Interviewer: The target is a bacterial VOC domain-containing protein, with this sequence: MFFQCAEAFVTIATNNFSELVDFYIQFLSQKPSNYIPNVYAQFQLSGLKIAIFKPKESHLAEFNDSFKSSMSLCLEVKDLETVMSHLENLGHPPFHEITNASHGREVYAYDIDGNRIILHQSHAKGKF

The starting binder is this nanobody: EVQLVESGGGLVQAGGSLRLSCVASGIDLENSYMAWYRQPPGNERDWVATIFRELTKEADSVKGRFTVSRDNAKNTLYLQMNSLEPEDTATYYCWDGRHRIWGQGTLVTVSS

A model of the two together, with the target as the first chain:
């Protein structure tokens, strides 16, 4: 027996729907698909779909405090400094210094709700 | 109603200091991305500093000279500006990233 699923994607719950969607529009330079105002929006990244939704009021407490979540959106980028500058211009600068490791460089960023985005650049431009 | 009101701007000699204040109404400052921007005469708004929860960051052009901070009890955001240069002349704006609200701005003029 093996696991089957037709599709896999990540969801982000928010009580700040328009603001969070606007952040991702600007950050990703992409308009959402399947957009329903104040309800649902999707973004298509390389190999990953992200869906943003507004949960029912009765479910809000289940989604509080994303800052402590162990899950992150990890984005492999060609030029870490360029993406960092982009976030700075949006008022969402990465707060920490770049971490260097044997496999690449990375820095953490956060969206307006505090969901962690890990920006990673593999060693040497040629590897990405 | 959500509102941001800046104060503390004025005329200062190069090398001097100013502290800007931004009093927020209807905003949870601790859990909002709060920022300072500035608009030099005839130019676009430039990001200056951001604070979110316990994290702060200042732009490289002002690093070591400007410090963003927050007083949650007074619901007030601050920008401490030291070692001011003529190039720091601008209208300074408080910005709330969660509600996408700007203050009306406070003018800082640095004379040489």

Where do they meet?

Designer: All structures and binding effects here are computed, and none is measured. Numbering runs sequentially along each chain. The site includes the target's G91 to F95 loop, F67, and the stretch from Y110 to G114. The binder covers it with Y33 in CDR1, framework W47 and much of CDR2. In CDR3, W95 meets the target's G91, while R98 and R100 form salt bridges with its D113 and D22.

Interviewer: The starting binder is our working design. Would Y33S hurt its predicted binding?

Designer: No, likely no real effect. The tyrosine lies against the target's H92, F95, Y110 and I112 and hydrogen-bonds to the Y110 backbone. Serine keeps only H92, but hydrogen-bonds to it and to the G91 backbone, which may offset the lost ring. Tyrosine stays.

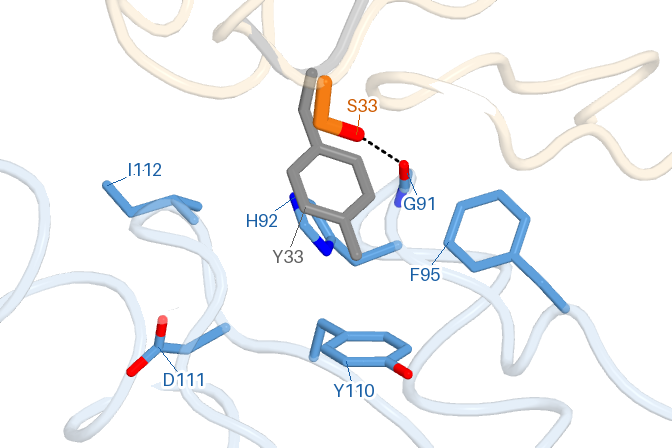
Y33S near the target's G91, H92, F95 and Y110, with the old side chain gray, the new one orange and target residues blue. Only one of the repeated predictions is pictured each time, with dashes for its possible hydrogen bonds; only those that persist from model to model count as bonds in the text.

Interviewer: Does K57S gain or lose predicted affinity?

Designer: It loses affinity in the model. The lysine in CDR2 rests against the target's F95, and with serine the binder cannot be placed reliably. Perhaps the long hydrocarbon stem of lysine provides cover that serine cannot. Lysine stays.

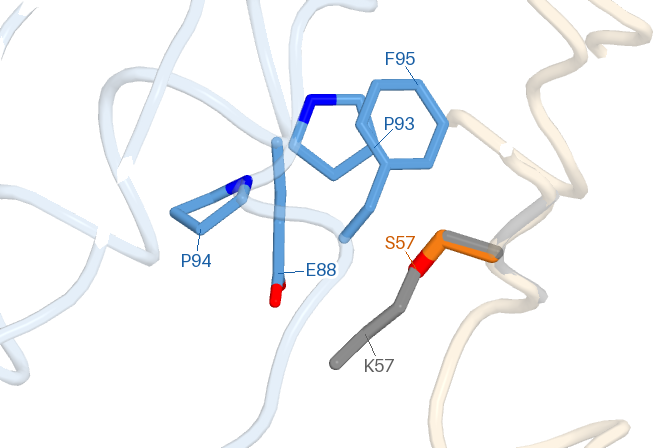
K57S laid onto the earlier design's pose, near the target's E88, P93, P94 and F95.

Interviewer: Claim: R53P with R98K is predicted to bind better than the working design. Agree?

Designer: Disagree; it's predicted to bind worse. R53 touches the target's F67, while R98 bridges to D113 and hydrogen-bonds to N16 and the I112 backbone. The variant has no dependable pose. Proline might distort CDR2, or lysine might fail to reproduce arginine's bonds, but this trial cannot separate them. Both are dropped.

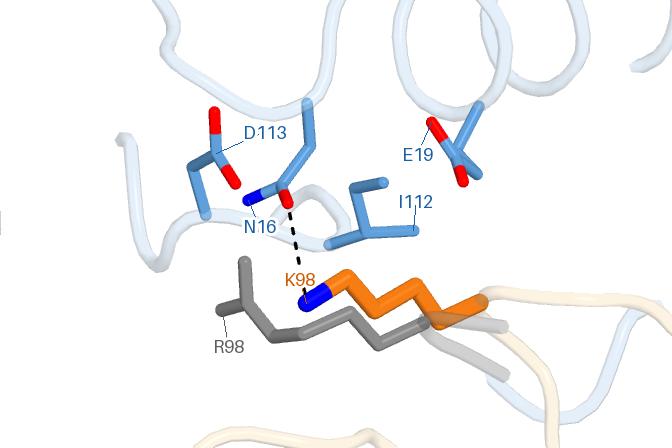
R98K near the target's N16, E19, I112 and D113.

Interviewer: Would F52W hurt?

Designer: No, it should help a great deal. The phenylalanine in CDR2 contacts the target's F67, F95 and G114. Tryptophan keeps these and reaches Y110, which the binder's Y33 and L55 stop leaning on. The larger ring probably fills this aromatic patch better. The binder's K57 also gains a salt bridge to E88. This becomes the working design.

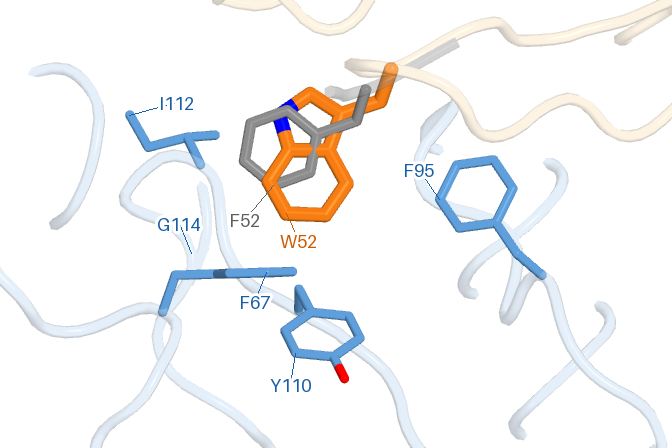
F52W among the target's F67, F95, Y110 and G114.

Interviewer: Is D28T a gain or a loss?

Designer: Neither, by prediction. Neither side chain at this CDR1 position makes lasting contact with the target. Elsewhere, the binder's R100 meets E19 and its R98 loses the bond to N16, with no evident net effect. Aspartate stays.

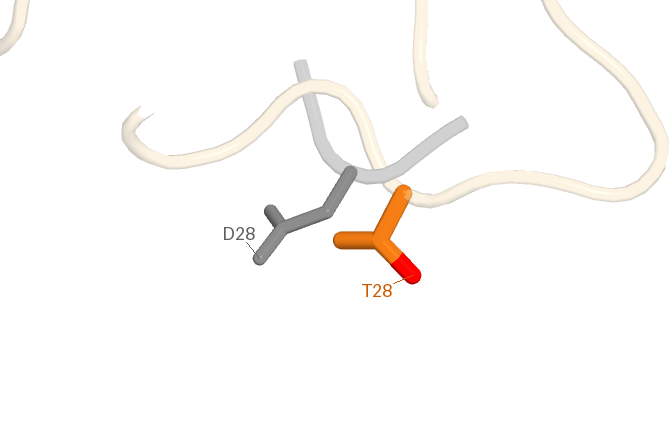
D28T, with no target residue close enough to be drawn.

Interviewer: Claim: L55M with H99K improves predicted binding.

Designer: Agree, it's expected to bind better. Methionine in CDR2 touches the target's F95 and H96, as leucine does. In CDR3, H99 has no stable contact, whereas lysine grazes N16 and E19. The binder's R100 shifts from D22 toward E19, and R98 loses its bond to N16. A flexible methionine may fit better, or a positive charge may suit the acidic E19, but neither can take the credit alone. Both enter the working design.

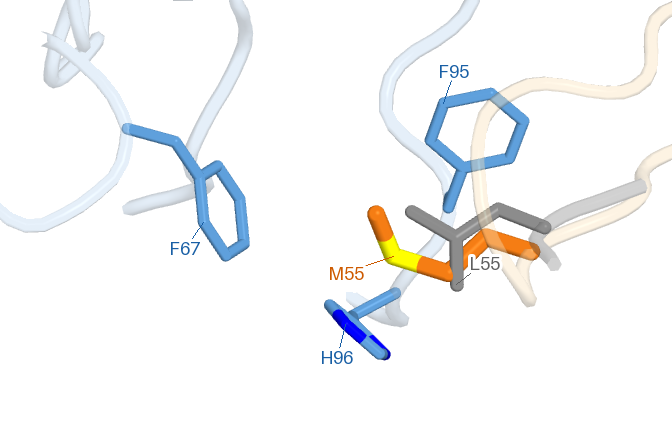
L55M beside the target's F67, F95 and H96.

Interviewer: Would T50M with K57L hurt?

Designer: Yes, it's predicted to hurt badly. T50 hydrogen-bonds to the target's G91 backbone, K57 bonds to the P94 backbone and bridges to E88, and both lie against P93 and F95. The variant yields no trustworthy pose. Neither new side chain can supply those polar bonds, and methionine may crowd the loop, though each one's share is unknown. Both are dropped.

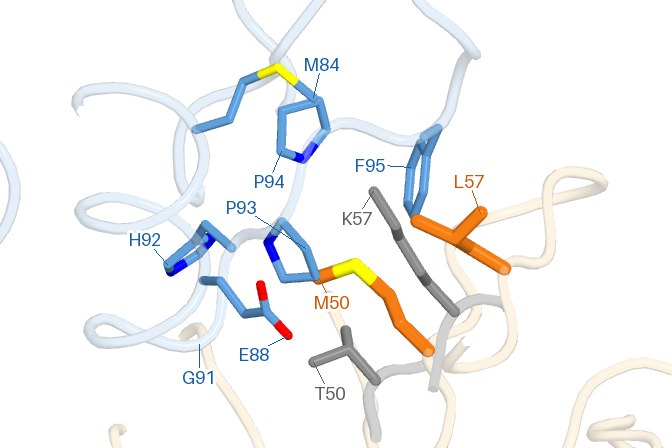
T50M and K57L near the target's E88, G91, P93, P94 and F95.

Interviewer: Does Y33P gain or lose?

Designer: It loses predicted affinity. Tyrosine now contacts the target's H92 and F95 and bonds to the Y110 backbone. Proline retains only H92. The binder's W52 picks up D111 through D113, while M55 loses H96. Unlike serine, proline has no hydroxyl to compensate for the missing ring, which may explain the difference. Tyrosine stays.

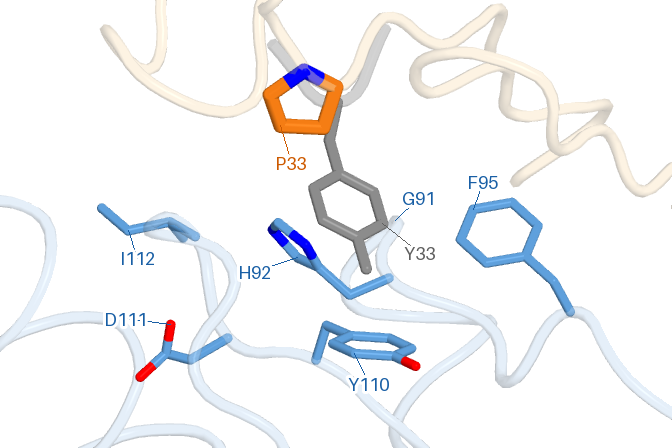
Y33P near the target's H92, F95 and Y110.

Interviewer: Claim: R100S makes a better binder in the model.

Designer: Disagree; it's predicted to be about equal. The arginine lies against the target's E19, and serine has no lasting contact. That CDR3 contact apparently contributes little. Arginine stays.

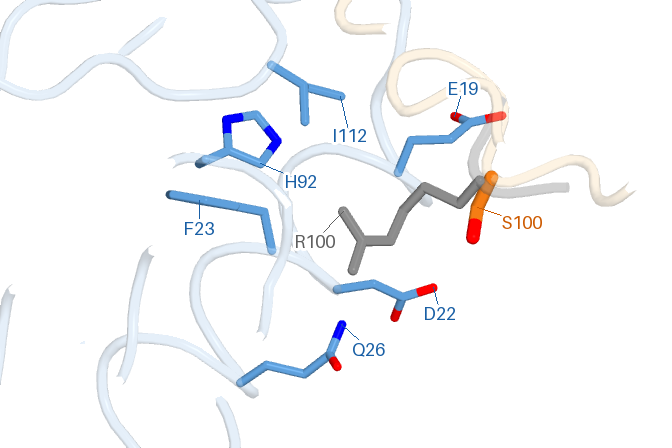
R100S near the target's E19 and D22.

Interviewer: Would Y33W hurt?

Designer: No, it should help. Tryptophan keeps tyrosine's contacts with the target's H92 and F95 and extends across Y110, D111 and I112. Hydrogen bonding moves from the Y110 backbone to that of D111 and I112. Broad coverage combined with polar anchoring plausibly outweighs what is lost elsewhere, M55 against H96 and R100 against E19. This becomes the working design.

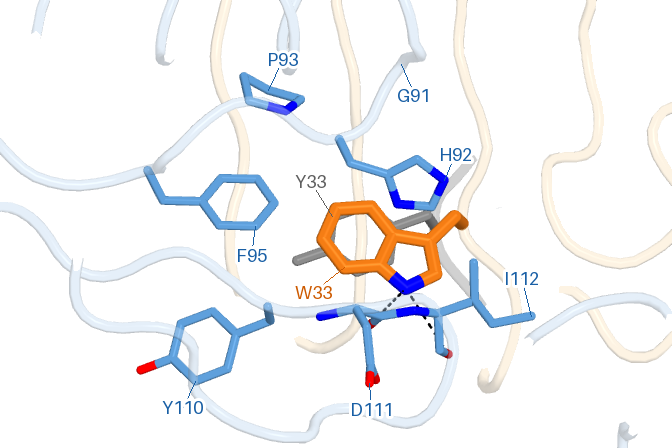
Y33W among the target's H92, F95, Y110, D111 and I112.

Interviewer: Does W33P with R53L gain or lose?

Designer: It loses heavily in the prediction. Proline gives up all of tryptophan's contacts except the target's H92, including the backbone bonds, although the binder's W52 picks up D111 and I112. Leucine touches F67 as arginine does. The contacts point toward proline, but don't establish it. Both are dropped.

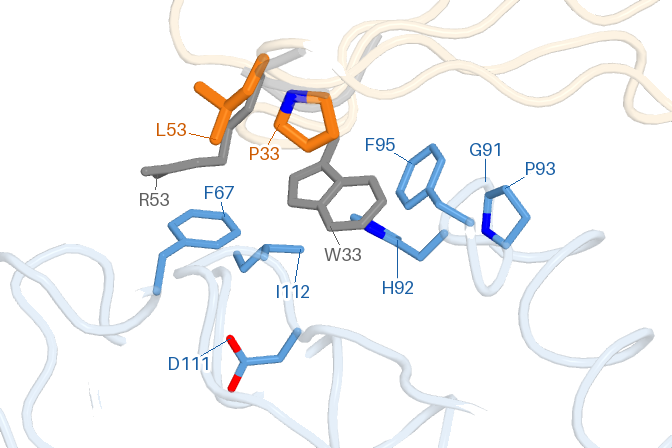
W33P and R53L near the target's F67, H92, F95, D111 and I112.

Interviewer: Claim: R53L alone improves predicted binding.

Designer: Disagree; it comes out about equal. Both side chains rest against the target's F67, so a hydrocarbon surface seems sufficient without the charge. This strengthens the case against proline in the previous trial. Arginine stays.

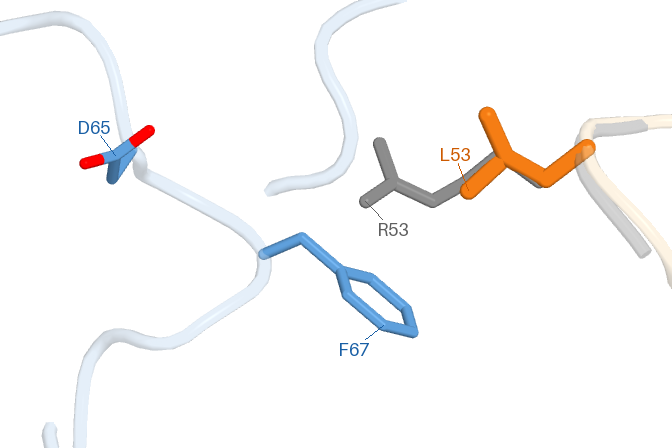
R53L near the target's D65 and F67.

Interviewer: Would W33P with T56Y hurt?

Designer: Yes, it's predicted to hurt. Position 56 in CDR2 only brushes the target's F95, with either side chain. Proline again keeps just H92, and W52's new contacts with D111 through D113 apparently fail to compensate. Neither replacement is kept.

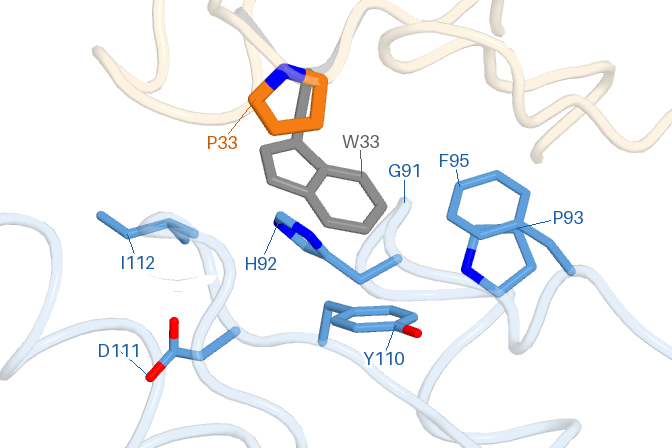
W33P near the target's H92, F95, Y110, D111 and I112.

Interviewer: Is D28T with W33P a gain or a loss?

Designer: A predicted loss. Position 28 remains free of the target, and proline again holds only H92. The binder's W95 gains L90 and H92, and its R98 meets N16, evidently without making up the difference. Since D28T was neutral earlier, losing tryptophan is the likely cause. Both are dropped.

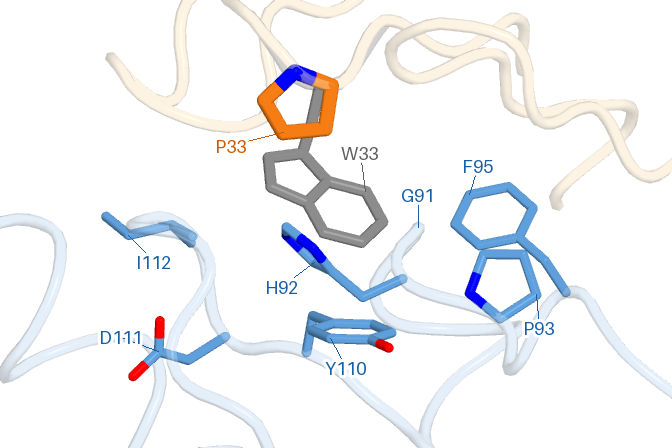
W33P beside the target's G91, H92, F95 and I112.

Interviewer: Claim: R53L with T56Y is predicted to bind better.

Designer: Disagree; the prediction is about equal. Leucine preserves the contact with the target's F67, and tyrosine skims F95 just as threonine does. The added hydrophobic surface seems to find little to cover. The working design stands.

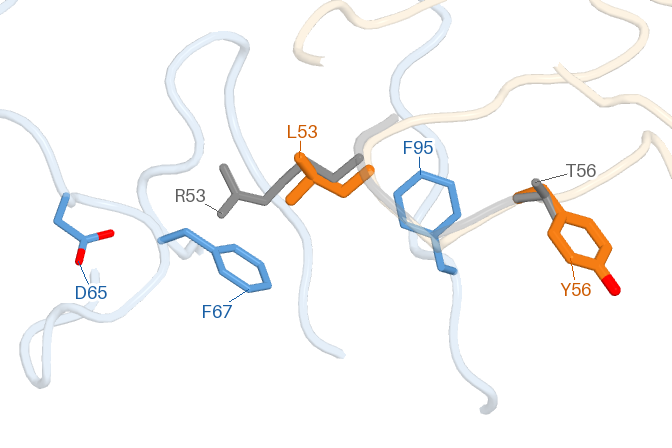
R53L and T56Y near the target's D65, F67 and F95.

Interviewer: Would T56Y with R100S hurt?

Designer: No, likely no real effect. Position 56 still only grazes the target's F95. In this working design R100 forms a salt bridge with D22, which serine loses. Such bridges can be worth little where water competes for the charges, and that may apply here. Neither is kept.

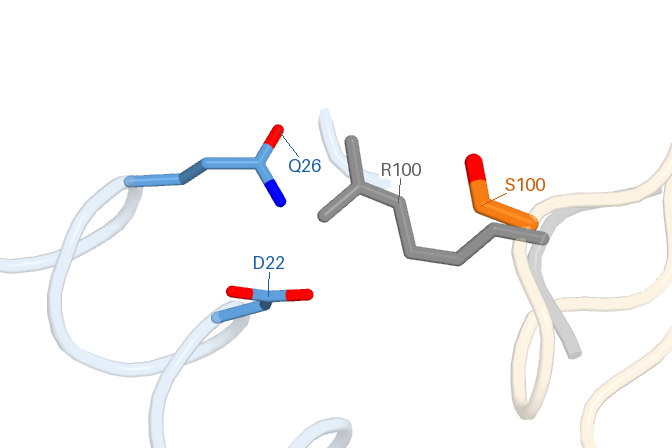
R100S near the target's D22 and Q26.

Interviewer: Does T56Y alone gain or lose?

Designer: Neither gain nor loss is predicted. Tyrosine, like threonine, makes only glancing contact with the target's F95, though the binder's M55 now reaches Y110. This suggests T56Y wasn't masking a cost of R100S, nor causing the loss seen with W33P. Threonine stays.

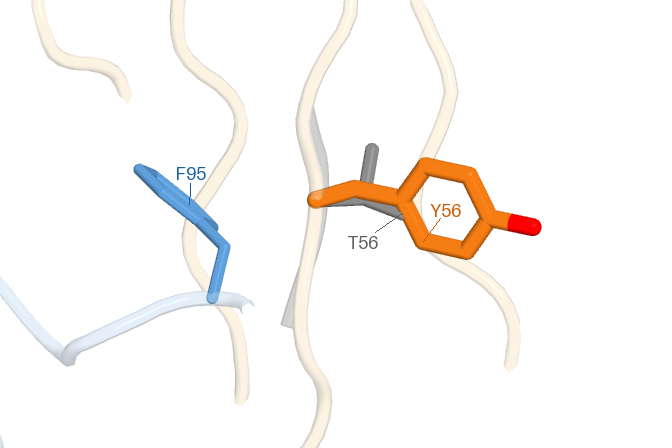
T56Y beside the target's F95.

Interviewer: Which design is best overall?

Designer: The one carrying Y33W, F52W, L55M and H99K. It is predicted to bind far better than the start, and its interface is modelled with confidence.

Its sequence is: EVQLVESGGGLVQAGGSLRLSCVASGIDLENSWMAWYRQPPGNERDWVATIWREMTKEADSVKGRFTVSRDNAKNTLYLQMNSLEPEDTATYYCWDGRKRIWGQGTLVTVSS

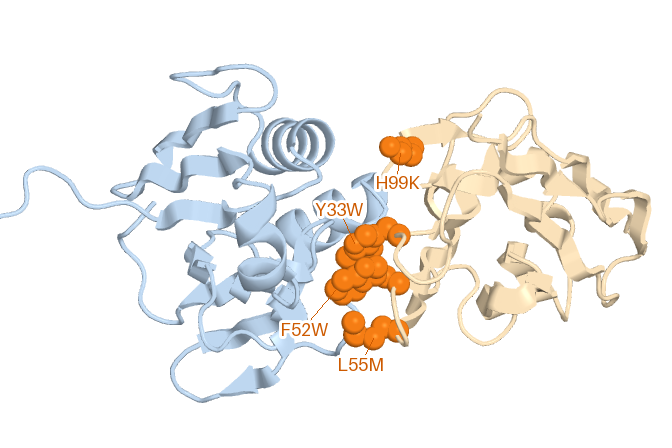
The whole final complex, with the target pale blue, the binder pale orange and side chains that differ from the start as orange spheres.

Interviewer: What does this target want from a binder?

Designer: The predictions favor large aromatics at binder positions 33 and 52. W33 spans the target's H92, F95 and Y110 through I112, with hydrogen bonds to the backbone, while W52 covers F67, F95, Y110 and G114. They also favor keeping a small polar threonine at 50 and a long lysine at 57, which lie against P93 and F95 and bond to that loop's backbone. M55 against F67 and F95, and K99 bridging to E19 in the final model, are favored as a pair.

Binder positions 28, 56 and 100 tolerate the replacements tried, and 53 accepts arginine or leucine against F67. The predictions argue against proline at 33, serine at 57, and the combinations T50M with K57L and R53P with R98K. Above all, they favor filling the aromatic patch around the target's F95 while preserving hydrogen bonds to the nearby backbone.